The target is a globin-sensor domain-containing protein from Thermodesulfobacteriota: MTIKPNDFDISNLDSEMAADRHCSNLLKQFHQQLLKEEIDTLEAGQLAHGADYFLRDFIIADRRQNIFKIDPVHIKQFAGHWYIIKNLEPNIKELATILQGVAVFYSYLLQLNCIEQTRHDQIISATAELNFYQQRIDQFWDICDDGYHAWRGACPLPSID

The starting design is a 63-residue minibinder: MTIAERFLEIVEQYPMSSMEIKEMMIQAYEMLEAAGNDEELRKELKELIKEIKRILKERRAAQ

The site spans two target stretches, Ile84 to Pro90 and Phe140 to Arg152, combining aromatic rings, charged side chains and accessible backbone. The binder meets it with helices 2 and 3. Residues numbered up to 63 below, including every mutation, are the binder's, and higher numbers are the target's. All structures and binding effects here are computed rather than measured.

## Design 1

Problem: Should you prioritize Met16→Ile with Met25→Arg when choosing binders to make?

Solution: No, predicted binding falls sharply. Met25 on helix 2 originally rests against target Phe140, while loop residue Met16 has no lasting contact. The mutant cannot be placed reliably on the target, so the cause is uncertain. The starting design remains the current lead.

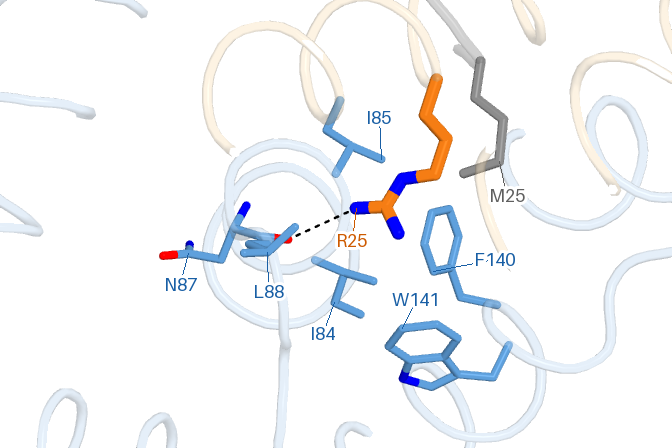
Met25→Arg near target Phe140 and Trp141, with the old side chain gray, the new one orange and target residues blue. The close-ups each come from a single predicted structure, whose polar contacts are dashed; the description keeps to bonds found in a majority of the models.

## Design 2

Problem: What happens to affinity when Met16→Ile, Gln27→Ala and Ile49→Thr are introduced?

Solution: Predicted affinity rises. These positions, in the loop, helix 2 and helix 3 respectively, make no consistent target contact before or after. Elsewhere, Lys53 gains a hydrogen bond to the backbone of target Trp141, and Arg60 settles against that residue. The benefit seems indirect and cannot be assigned to one mutation. All three enter the current lead.

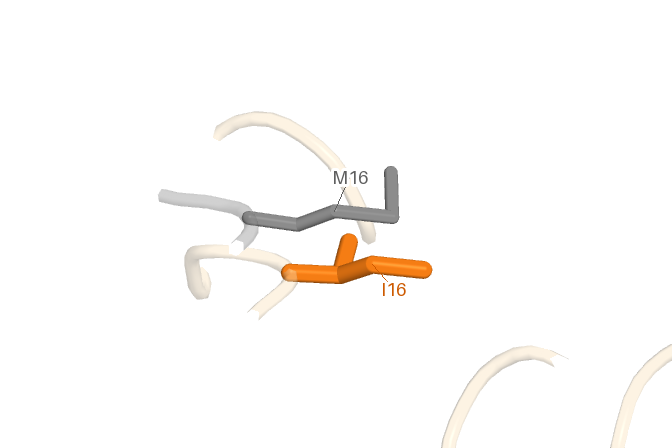
Met16→Ile, with no target residue near enough to draw.

## Design 3

Problem: Suppose Tyr29→Val and Glu30→Phe were present. Would this be a poorer binder?

Solution: Yes, a much poorer one is predicted. On helix 2, Tyr29 lies against target Ile143 and Tyr148, and Glu30 also meets Tyr148. Valine may be too short to replace the tyrosine ring, but without a credible model of the complex, neither mutation can be singled out. Both are dropped.

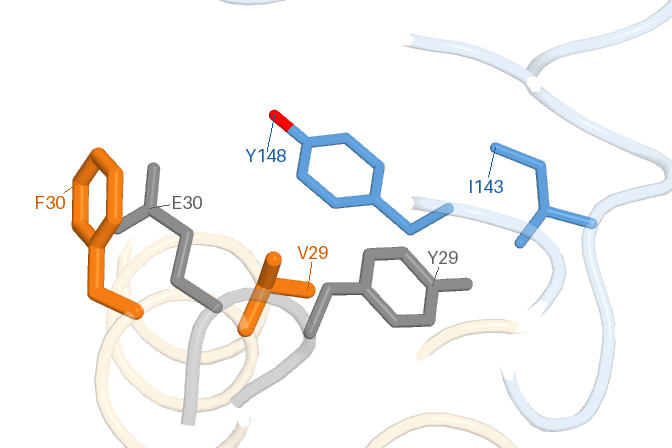
Tyr29→Val and Glu30→Phe beside target Ile143 and Tyr148.

## Design 4

Problem: Does Lys22→Glu with Arg60→Glu deserve priority?

Solution: No, computed binding drops steeply, and no dependable bound arrangement emerges. Lys22 on helix 2 had hydrogen-bonded to the backbone of target Ile84 and Asn87, while Arg60 on helix 3 formed a salt bridge with Glu89. Glutamate cannot donate hydrogen bonds to backbone carbonyls and would probably repel Glu89. The current lead stands.

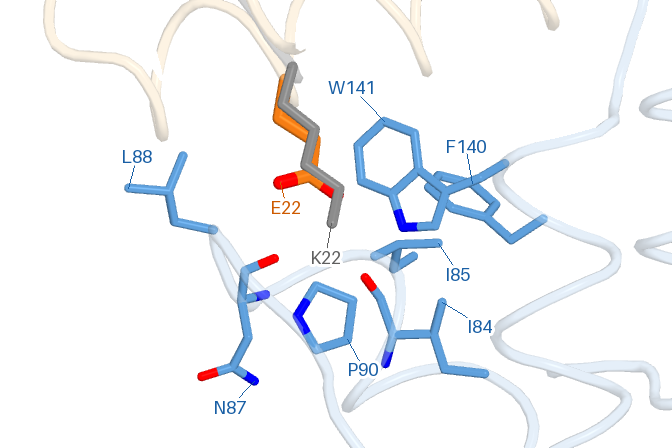
Lys22→Glu near target Ile84, Asn87 and Phe140.

## Design 5

Problem: How does affinity respond to Met25→Arg and Glu40→Lys?

Solution: It rises in the prediction, and both mutations join the current lead. Where methionine leaned on target Phe140, Arg25 hydrogen-bonds to the backbone of Phe140, Trp141 and Ile143, a role that suits its several donor groups. Tyr29 gains a backbone bond to Ile143 as Lys53 loses one. Position 40, on helix 3, stays off the interface.

Arg25 is the likelier contributor, yet it also appeared in design 1. The different results suggest that it depends on context, here Ala27, Thr49 or Lys40.

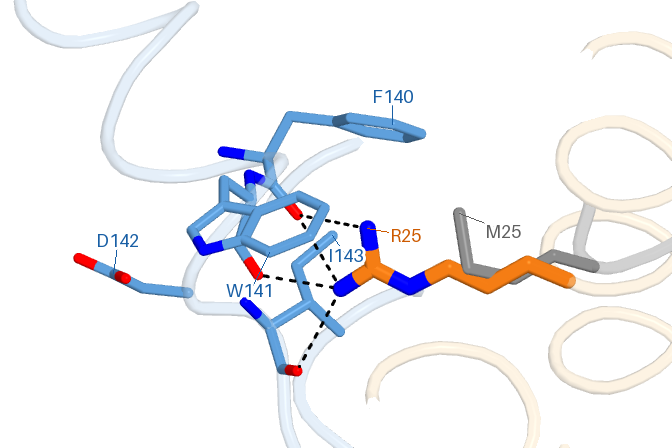
Met25→Arg alongside target Phe140, Trp141 and Ile143.

## Design 6

Problem: Would Leu32→Phe and Lys53→Glu weaken the binder?

Solution: Yes, greatly, by prediction. Leu32 on helix 2 touches target Asp145, and Lys53 on helix 3 bonds to the Trp141 backbone. The mutant's placement is unresolved, but a larger ring could crowd the target loop, and glutamate removes a donor near acidic residues. Neither mutation is kept.

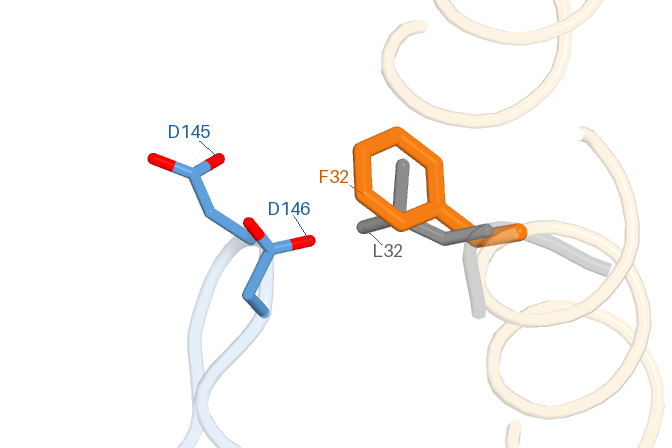
Leu32→Phe beside target Asp145 and Asp146.

## Design 7

Problem: Should Arg25→Phe, Ile26→Phe and Lys57→Glu move up your list?

Solution: No, expected binding falls a long way, with no trustworthy complex. Phenylalanine cannot make Arg25's backbone bonds and may not fit where Ile26 nestles against target Ile85 and Phe140. Lys57, on helix 3 against Trp141, changes too, so the blame cannot be divided. The current lead is unchanged.

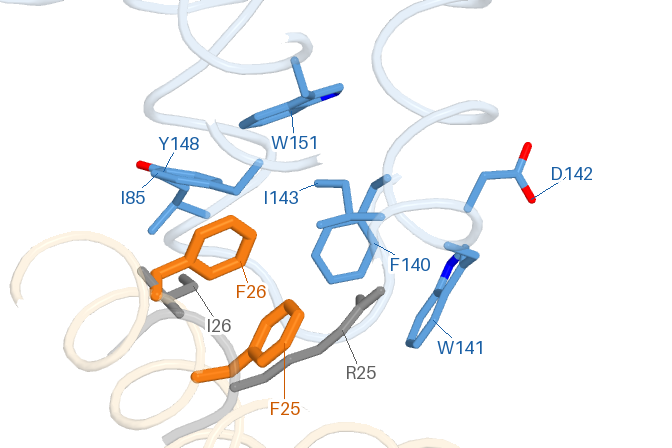
Arg25→Phe and Ile26→Phe near target Ile85, Phe140 and Trp141.

## Design 8

Problem: What do Lys22→Arg, Arg42→Glu and Lys53→Arg do to affinity?

Solution: Modelled affinity plunges, and all three are discarded. Arg42 on helix 3 had paired with target Asp146, so glutamate plausibly turns attraction into repulsion. Both lysines had bonded to target backbone, and arginine preserves their charge but alters reach and shape. No reliable structure shows which change matters.

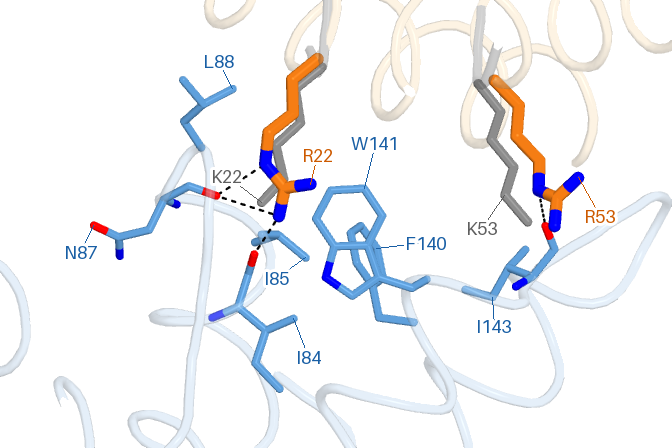
Lys22→Arg and Lys53→Arg near target Ile84, Asn87 and Trp141.

## Design 9

Problem: With Arg25→Leu and Arg42→Lys, would binding be poorer?

Solution: Yes, it is predicted to be poorer. Leu25 gives up arginine's backbone bonds without finding steady packing, and Lys42 only grazes target Asp146, where arginine made a salt bridge. Tyr29 also loses its bond to Ile143. Positive charge alone apparently does not preserve the Asp146 pairing. The current lead stays.

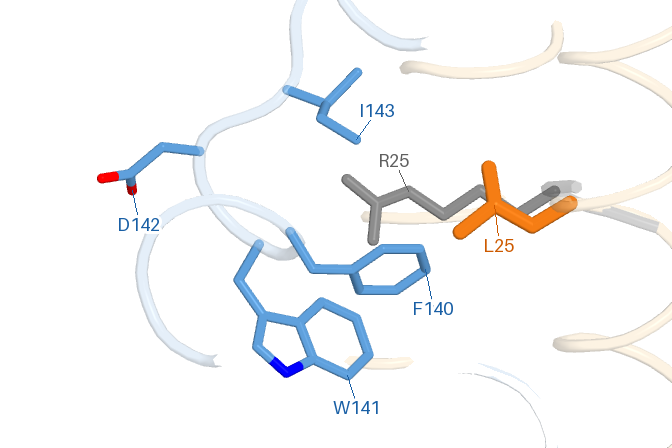
Arg25→Leu beside target Phe140, Trp141 and Ile143.

## Design 10

Problem: Is Glu33→Val with Lys53→Ile worth prioritizing?

Solution: No, computed binding falls. On helix 2, Val33 still touches target Tyr148 and His149, but lacks glutamate's hydrogen bonds to His149 and salt bridge with Arg152. Ile53 loses the Trp141 backbone bond, and Arg25 loses its bonds to Trp141 and Ile143. Nonpolar contact seems an inadequate substitute, and the pair is set aside.

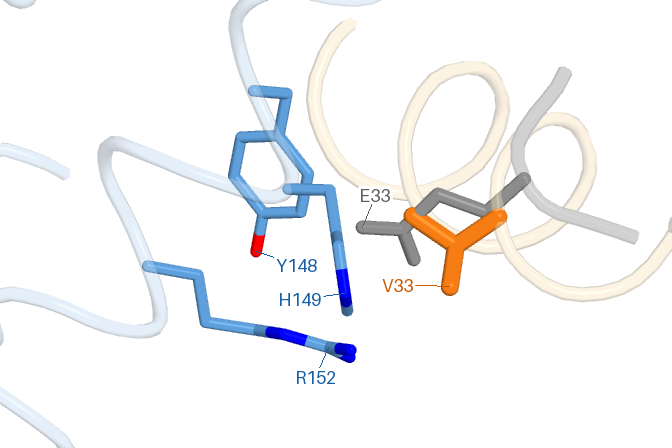
Glu33→Val facing target Tyr148, His149 and Arg152.

## Design 11

Problem: Where does affinity go with Met19→His, Glu30→Arg and Lys53→Arg?

Solution: Far down, in the prediction. His19 on helix 2 loosens methionine's packing against target Lys86 and Leu88. Arg30 meets Tyr148 more fully than glutamate did, but brings positive charge close to target Arg152. Those costs may outweigh Arg53's new salt bridge with Asp142. None is carried forward.

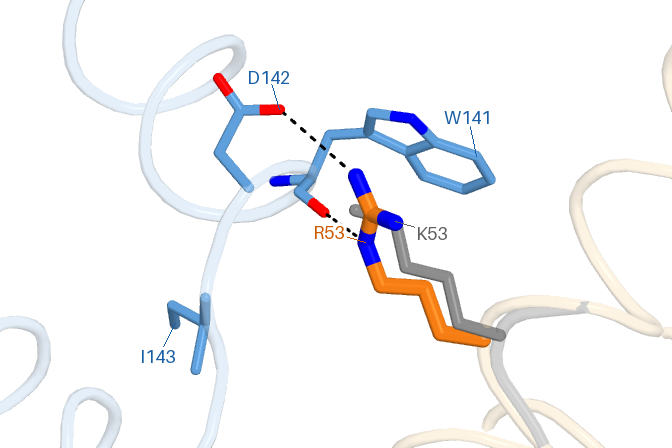
Lys53→Arg near target Trp141, Asp142 and Ile143.

## Design 12

Problem: Suppose the binder carried Lys22→Tyr, Arg25→Met and Arg42→Ser. Would it bind less well?

Solution: Yes, weaker binding is expected. Tyr22 preserves lysine's backbone bonds to target Ile84 and Asn87 and adds contact with Trp141. However, Met25 offers only packing in place of hydrogen bonds, and Ser42 loses the Asp146 salt bridge. These losses are the likelier cause, and the current lead holds.

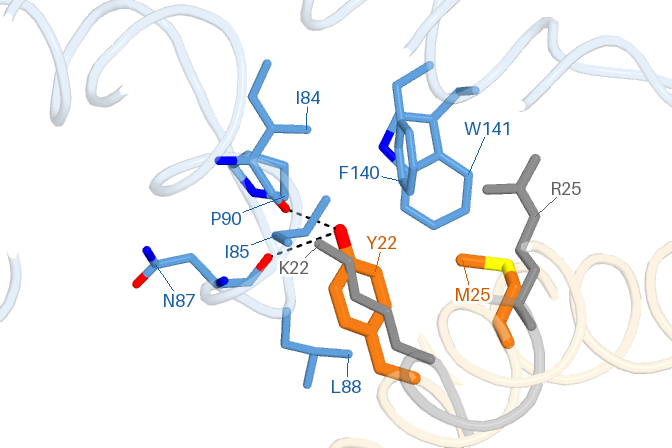
Lys22→Tyr and Arg25→Met near target Ile84, Asn87, Phe140 and Trp141.

## Design 13

Problem: Should you favor a binder with Lys22→Leu, Glu30→Met and Leu56→Met?

Solution: No, predicted binding declines heavily. Leu22 retains some packing but cannot bond to the backbone of target Ile84 and Asn87, which may be the main cost. Met30 loses a faint Tyr148 contact, and Met56 on helix 3 merely brushes Trp141, where leucine packed. All three are dropped.

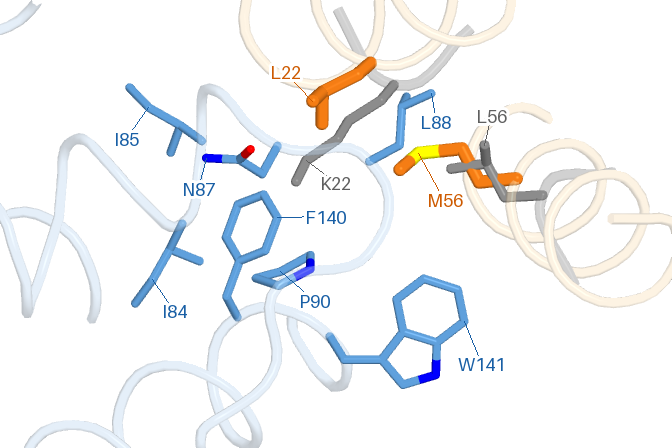
Lys22→Leu and Leu56→Met near target Ile84, Asn87 and Trp141.

## Design 14

Problem: What becomes of affinity after Arg25→Pro and Leu56→Tyr?

Solution: Computed affinity falls severely, leaving no convincing complex. Proline removes arginine's bonds to the target backbone and probably distorts helix 2. Tyrosine may also be too bulky for Leu56's place against target Trp141. The current lead remains.

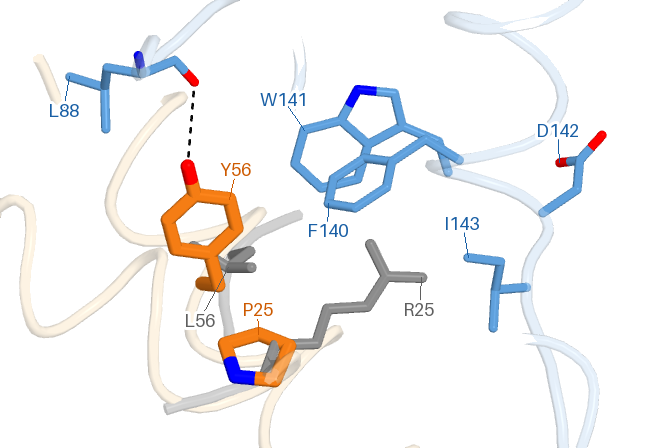
Arg25→Pro and Leu56→Tyr near target Phe140, Trp141 and Ile143.

## Design 15

Problem: Would Ile55→Val and Lys57→Ala make a poorer binder?

Solution: No, a better one is predicted, and both helix 3 mutations enter the current lead. Position 55 has no persistent target contact either way, and Ala57 lies against target Trp141 as lysine did. Alanine favors helices and may accommodate the ring more easily, but the contacts do not explain the gain.

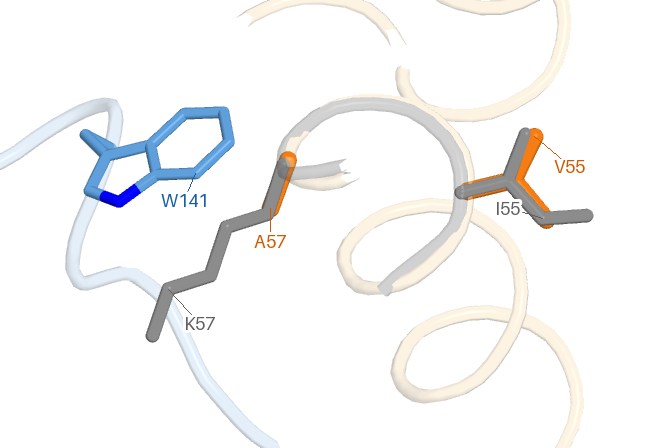
Lys57→Ala and Ile55→Val with target Trp141.

## Design 16

Problem: Should Lys22→Met with Glu33→Ser take priority?

Solution: No, modelled binding is far weaker. Met22 keeps only the contact with target Phe140, losing lysine's backbone bonds. Ser33 scarcely reaches Tyr148, His149 and Arg152, which glutamate engaged. Glu30 picks up interactions with Tyr148 and Arg152, apparently too little to compensate. Neither mutation is kept.

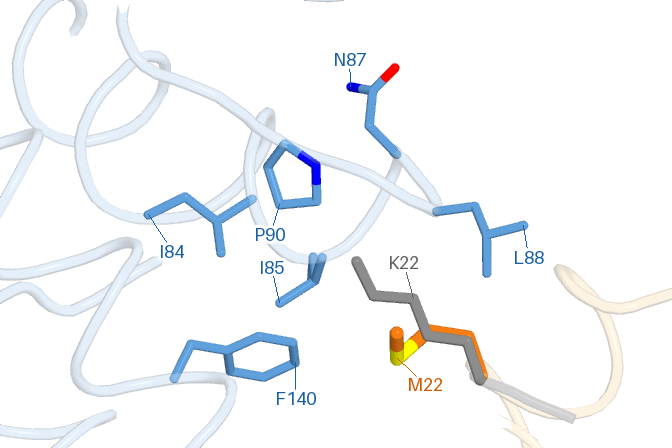
Lys22→Met near target Ile84, Asn87 and Phe140.

## What this target wants

The best overall is design 15, predicted to bind far better than the start. It carries Met16→Ile, Met25→Arg, Gln27→Ala, Glu40→Lys, Ile49→Thr, Ile55→Val and Lys57→Ala.

Its sequence is: MTIAERFLEIVEQYPISSMEIKEMRIAAYEMLEAAGNDEKLRKELKELTKEIKRVLAERRAAQ

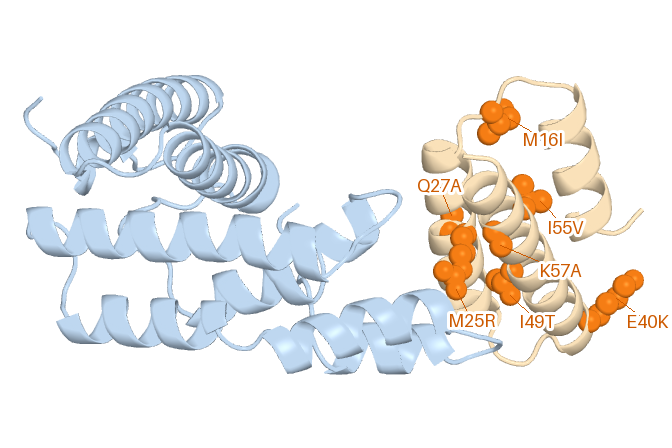
The final complex, with the target pale blue, the binder pale orange and side chains that differ from the start as orange spheres.

The predictions favor hydrogen-bond donors that reach the target's backbone, surrounded by close packing. On helix 2, that means Lys22 for target Ile84 and Asn87, Arg25 for Phe140, Trp141 and Ile143, and Tyr29 for Ile143, with its ring against Tyr148. Nonpolar Met19 and Ile26 cover target Leu88, Ile85 and Phe140. On helix 3, Lys53 bonds to the Trp141 backbone while Leu56, Ala57 and Arg60 gather around that residue.

They also favor complementary charges: Glu33 opposite target Arg152, and Arg42 and Lys46 opposite target Asp146.

They disfavor replacing Lys22, Arg25, Glu33 or Lys53 with nonpolar residues, turning helix 3's basic contact residues acidic, and adding positive charge near target Arg152. Proline within helix 2 and new aromatic rings at 26, 30, 32 or 56 also accompany large predicted losses. Every design combines mutations, so these preferences are inferences, and design 2 suggests that positions away from the interface matter too.